The target is an Hsp20/alpha crystallin family protein from Acidithiobacillus.

Its sequence is: LCRILFPASLRRQSYPQVANIDVIDRDDAFILKAEIPGVEKNDLDIQVHGNQVYLGGVKQEEKTEKDANYVYRERHYGEFSRTIQLPVDINSDQVKATFKDGVLELVLPKTESAKRKRITIS

Our starting minibinder is: SAAKEAEFKRLKAEIFAAYDRLYERLANKFFPGDSEGRSKLRFELNIERNKAKNRVKIALRNQ

Folding the sequences together gives this model.
Amino acid sequence: LCRILFPASLRRQSYPQVANIDVIDRDDAFILKAEIPGVEKNDLDIQVHGNQVYLGGVKQEEKTEKDANYVYRERHYGEFSRTIQLPVDINSDQVKATFKDGVLELVLPKTESAKRKRITIS
Amino acid sequence: SAAKEAEFKRLKAEIFAAYDRLYERLANKFFPGDSEGRSKLRFELNIERNKAKNRVKIALRNQ
Repeated sequence: LCRILFPASLRRQSYPQVANIDVIDRDDAFILKAEIPGVEKNDLDIQVHGNQVYLGGVKQEEKTEKDANYVYRERHYGEFSRTIQLPVDINSDQVKATFKDGVLELVLPKTESAKRKRITIS
Repeated sequence: SAAKEAEFKRLKAEIFAAYDRLYERLANKFFPGDSEGRSKLRFELNIERNKAKNRVKIALRNQ
């Protein structure tokens, strides 16, 4: 069972390795939506094994921003990762991923799988 | 730049090859005939491999 329980104050502060995630339990699948603004599709890494989903990647800072004198700095850059444990196993061969407008959507079909496959982001 | 992208692709390939060799050594040593153990090992090594790739990408951009 994945304990994704964050106090409200932690959810308002950027966690260096946490994306904001919703998981919807449907009859035949889970739908996972993750807000990952400012990350390019090619910088996302999604891995699925059993009932575990790994989300990782890198958010790159613009080169001209590295030497800035910040008044406030709440945005996070660099590597991030998150692992979610679901209540049942996923058929990783049939996972579908879409990434649009900074939102990643995964369709995670439930069931035992006869095959295993790397997840490719389209 | 094109030169940085080519260097990244070369370093990425080296990282991926190194992790493939590591997988084979660990899978054969610790999980002979254990397809579930091998699959879990591959999953965990792929995560570490991709983290290493990401660190190289960050380092090359900062040059």

All structures here are computed rather than measured, so read every effect on binding as a prediction.

The first mutant changes the binder's F to Y at position 43 and I to S at position 47. The calculation strongly disfavors it. In the starting binder, both residues sit on the second helix and touch target Y54, with F43 also meeting Q47, V48 and H49. The mutant cannot be placed reliably, perhaps because added hydroxyls and a shorter side chain spoil this nonpolar packing.

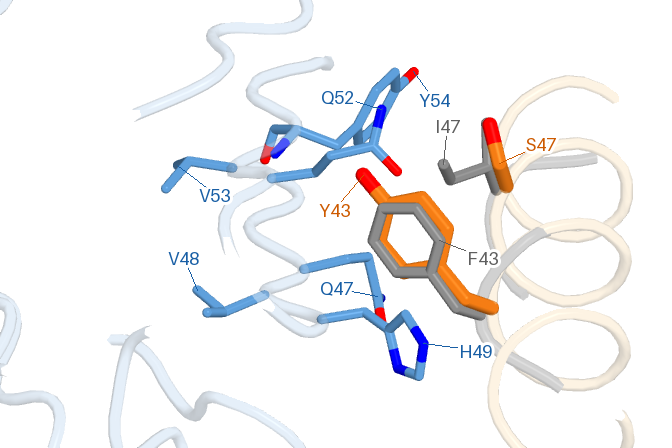
Edits at 43 (F to Y) and 47 (I to S) overlaid on the earlier pose, with old side chains gray, new ones orange, and target residues including Q47, H49 and Y54 blue. Throughout, dashed lines are the polar contacts of just the one model drawn; some don't hold up in repeat predictions, and the text doesn't count them.

Next come K to R at position 29, K to Q at position 40 and N to F at position 54, a heavily disfavored combination. Originally, binder K29 has no lasting contact, K40 meets target H49 and Q52, and N54 touches target V58. The new pose is uncertain, and we cannot single out one edit.

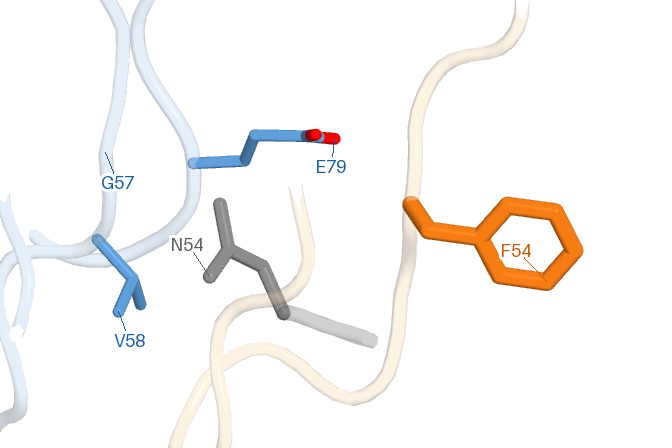
N to F at position 54, overlaid on the earlier pose near target G57, V58 and E79.

With Y to F at position 19, the calculation is essentially indifferent. Neither ring makes steady contact with the target from this spot on the first helix, so the hydroxyl appears dispensable. We keep Y19.

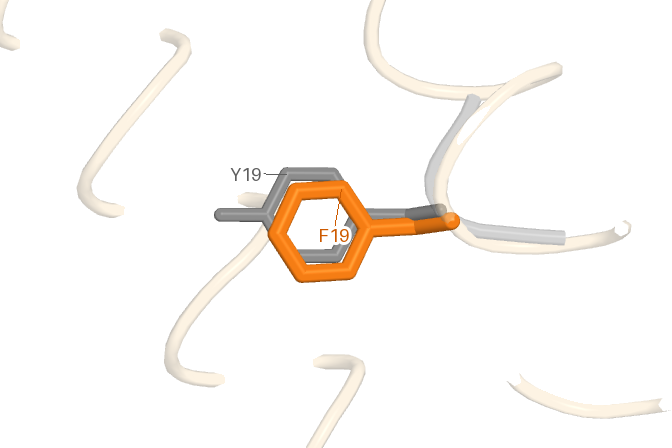
Y to F at position 19, with no target residue near enough to draw.

Now take E to D at position 36, I to W at position 47 and N to R at position 54. This mutant is sharply disfavored. The original residues contact target H49, Y54 and V58, respectively. The larger tryptophan and arginine may crowd the target's strands, but there is no dependable pose to confirm that.

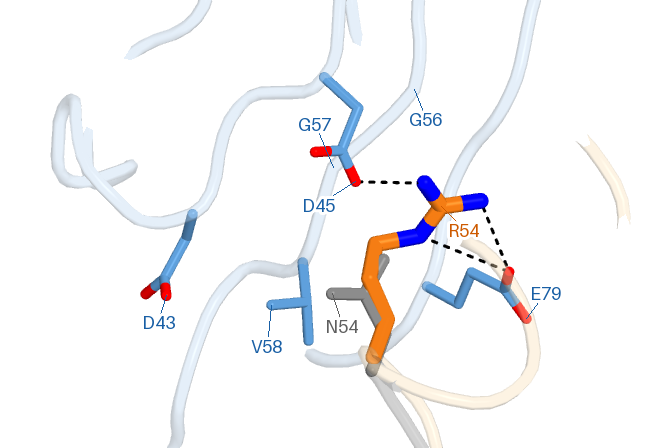
N to R at position 54, near target D43, D45, V58 and E79.

Pairing N to F at position 50 with K to L at position 51 is strongly disfavored. Binder N50 normally hydrogen-bonds to target D45, while K51 lies against target Y54 and E79. Phenylalanine cannot supply that hydrogen bond, a plausible cost, though the mutant's placement is unresolved.

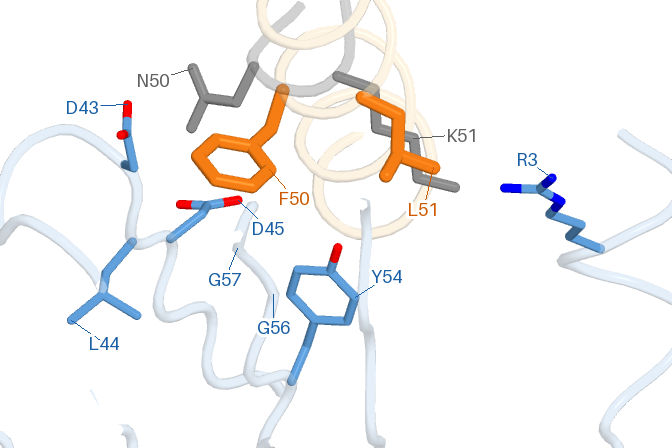
Edits at 50 (N to F) and 51 (K to L), near target D43, D45 and Y54.

Changing K to I at position 57 leaves the prediction about level. The binder gives up a salt bridge to target D43 and contact with Q60, and its R55 loses a salt bridge to target E79. Isoleucine instead meets target V58, and that hydrophobic contact may compensate. The edit is not kept.

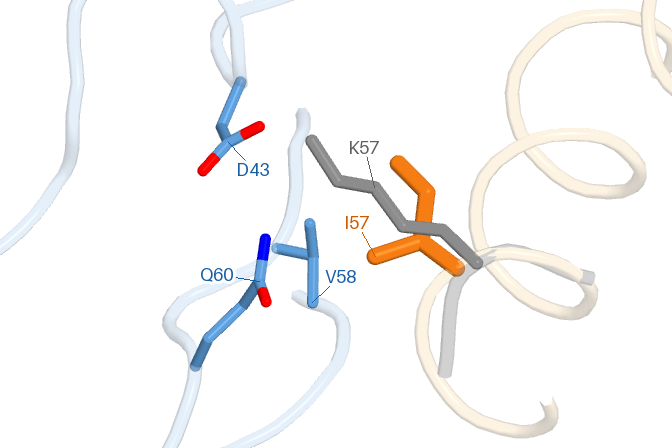
K to I at position 57 near target D43, V58 and Q60, with the old binder overlaid on the new pose.

The next mutant carries K to H at position 40 and I to L at position 58, and the calculation disfavors it. Beforehand, binder K40 hydrogen-bonds to target Q52 and I58 rests on target V58. With no trustworthy new pose, the cause stays open. The starting sequence remains the best design so far.

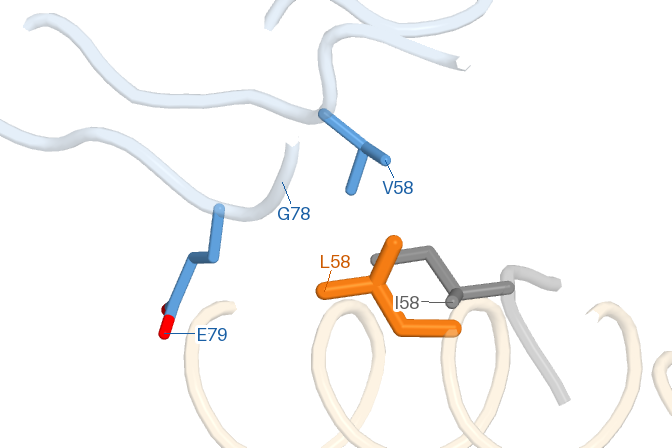
I to L at position 58, near target V58, G78 and E79.

Consider F to Y at position 30, N to L at position 54 and R to N at position 61. The calculation strongly favors this mutant. Binder position 30 stays off the interface, while position 54 moves its packing from target V58 to G57. Glycine has no side chain, so it may leave room for leucine. The shorter N61 retains a hydrogen bond to target Q60 and trades one with target E61 for a backbone bond with K63. Binder R55 also settles against target E79, as K51 loses its packing. We cannot divide the credit, and all three edits carry forward.

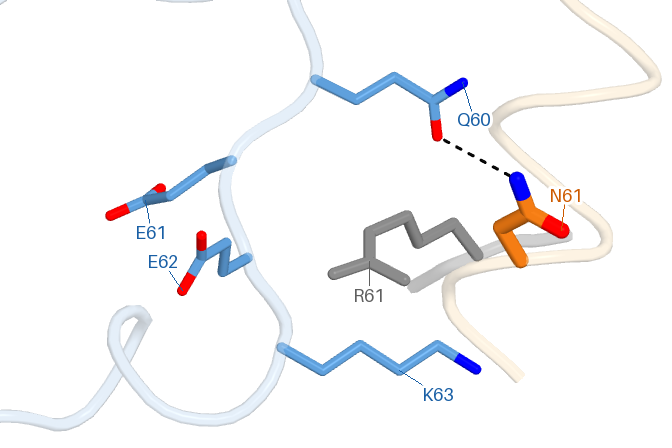
R to N at position 61, beside target Q60, E61, E62 and K63.

On that background, K to E at position 12 with I to V at position 58 is favored. Position 12 makes no steady contact either way. The binder's new valine touches target Q60 as well as target V58, binder L54 gains contact with target V58, and binder Q63 gains a backbone hydrogen bond to target K63. A smaller side chain may let the helix sit closer. This becomes the best design so far.

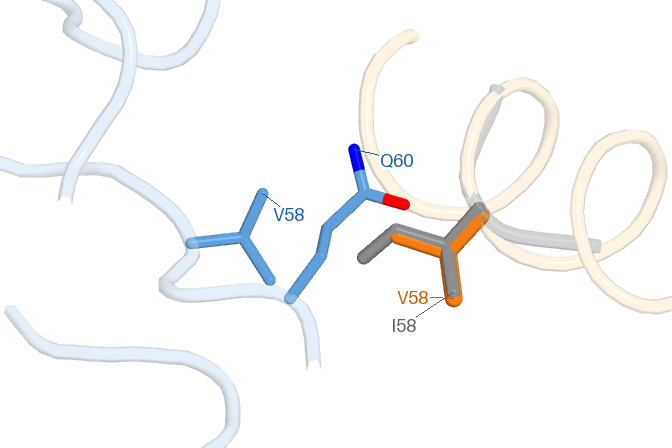
I to V at position 58 near target V58 and Q60, with the old binder overlaid on the new pose.

What about E to K at position 36 with N to P at position 61? The calculation disfavors the pair. Binder E36 only grazes target H49, but N61 hydrogen-bonds to target Q60 and K63, and neither replacement holds a contact. Binder N62 and Q63 also lose their bonds to target K66 and K63. Proline lacks a backbone amide hydrogen and may distort this end of the helix.

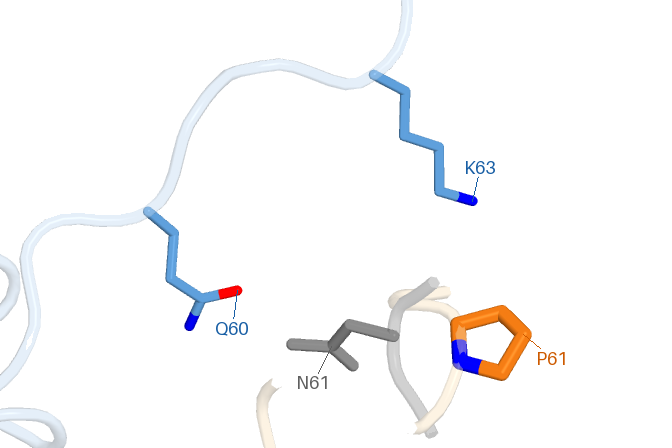
N to P at position 61, near target Q60 and K63.

On its own, V to I at position 58 is disfavored. Isoleucine still touches target V58, but contact with target Q60 goes, along with binder Q63's bond to target K63. Because E12 stays in place, this reversal isolates the preference for valine, which we retain.

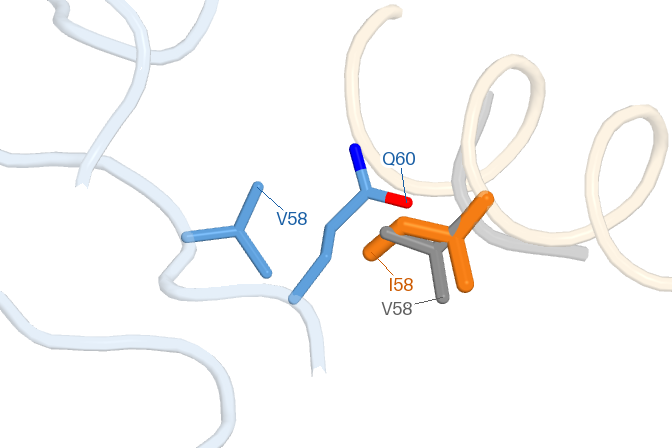
V to I at position 58, beside target V58 and Q60.

We turn to S to D at position 39 and R to L at position 55, which the calculation heavily disfavors. Binder S39 hydrogen-bonds to target H49, and R55 forms a salt bridge with target E79. Their replacements only brush those partners. Losing the charge pair is a likely cost, although either edit could contribute.

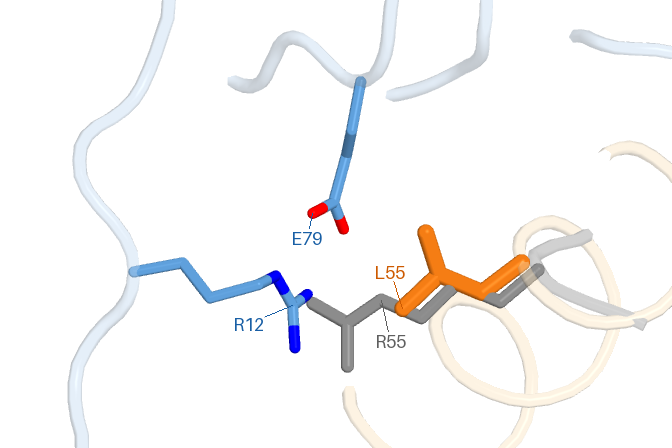
R to L at position 55, near target R12 and E79.

The single edit K to Q at position 40 is favored. Glutamine keeps the hydrogen bond to target Q52 but stops leaning on H49. Binder F43 gains contact with target Q52, L45 with target L5, and N46 a backbone hydrogen bond with target Q47, while S39 and I47 let go of target H49 and Q47, respectively. The neutral amide may permit a better overall fit. We saw this edit in a disfavored triple mutant, where its companions or the background presumably made the difference. It now joins the best design so far.

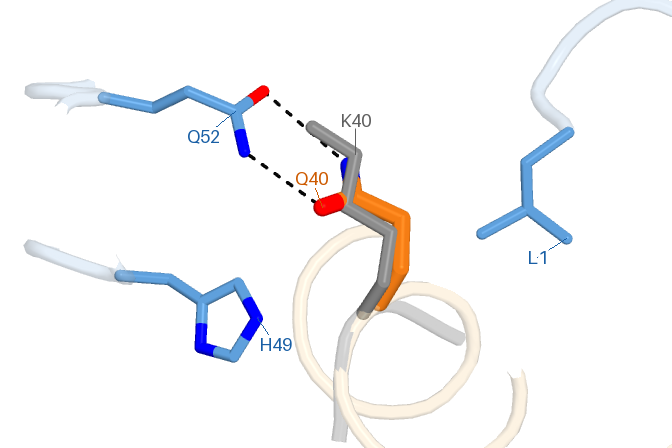
K to Q at position 40, near target L1, H49 and Q52.

For E to F at position 44, the calculation disfavors the mutant. Binder E44 lies against target L1 and C2, whereas phenylalanine finds no steady partner. The pose shifts, and binder L45 loses target L5. A rigid ring apparently fits less well than flexible glutamate, even beside nonpolar residues.

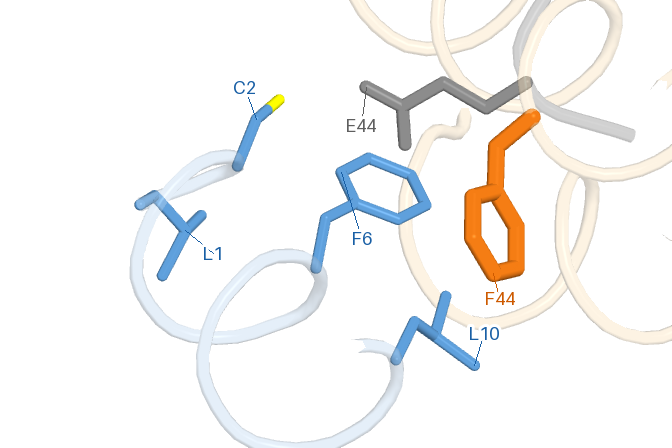
E to F at position 44, near target L1, C2, F6 and L10.

Combining I to L at position 47 with E to V at position 48 is strongly disfavored. The original residues rest against target Y54 and F6, respectively, and the mutant has no reliable placement. Leucine's different branching or valine's weaker helix preference could be responsible.

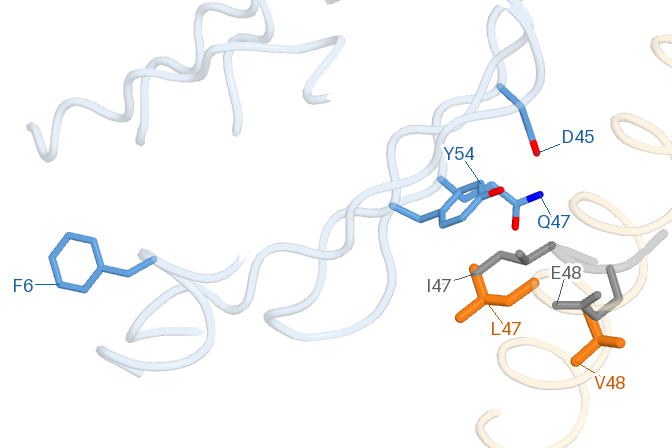
Edits at 47 (I to L) and 48 (E to V), near target F6, D45, Q47 and Y54.

Another mutant has A to T at position 13, E to W at position 44 and E to Q at position 48. It is disfavored by the calculation. Position 13 remains off the interface, W44 loses target L1 and C2, Q48 loses target F6, and binder L45 again parts from target L5. That fits a poor tolerance for rings at 44, without isolating it.

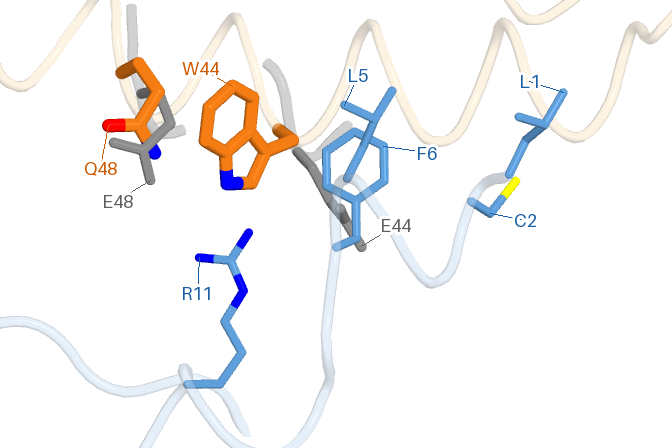
Edits at 44 (E to W) and 48 (E to Q), near target L1, C2, L5 and F6.

The best design overall carries E12, Y30, Q40, L54, V58 and N61. The calculation strongly favors it over the start and models its interface with confidence.

Its sequence is: SAAKEAEFKRLEAEIFAAYDRLYERLANKYFPGDSEGRSQLRFELNIERNKAKLRVKVALNNQ

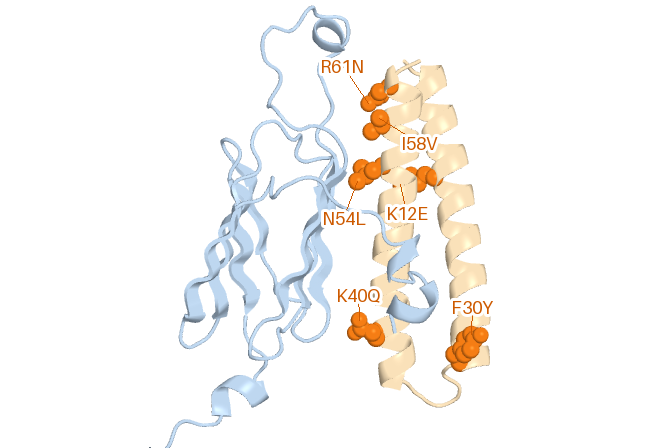
The final complex, with the target pale blue, the binder pale orange and side chains changed from the start as orange spheres.

So what does this target want? The predictions favor a binder whose second helix carries most of the interface. It offers nonpolar F43 and I47 to the patch around target Y54, L54 to target G57 and V58, and a compact valine at 58 to target V58 and Q60. Around these, amides at binder positions 40, 50, 61 and 62 hydrogen-bond to target Q52, D45, Q60 and K66, respectively. Binder R55 pairs with target E79, while K57's salt bridge to target D43 seems replaceable. Binder L26, E44, L45 and E48 cover the target's N-terminal segment.

The predictions argue most directly against phenylalanine at 44 and isoleucine at 58. With less certainty, because the edits come in groups, they also discourage proline at 61, replacing I47 or E48, and exchanging N50 or R55 for hydrophobic side chains.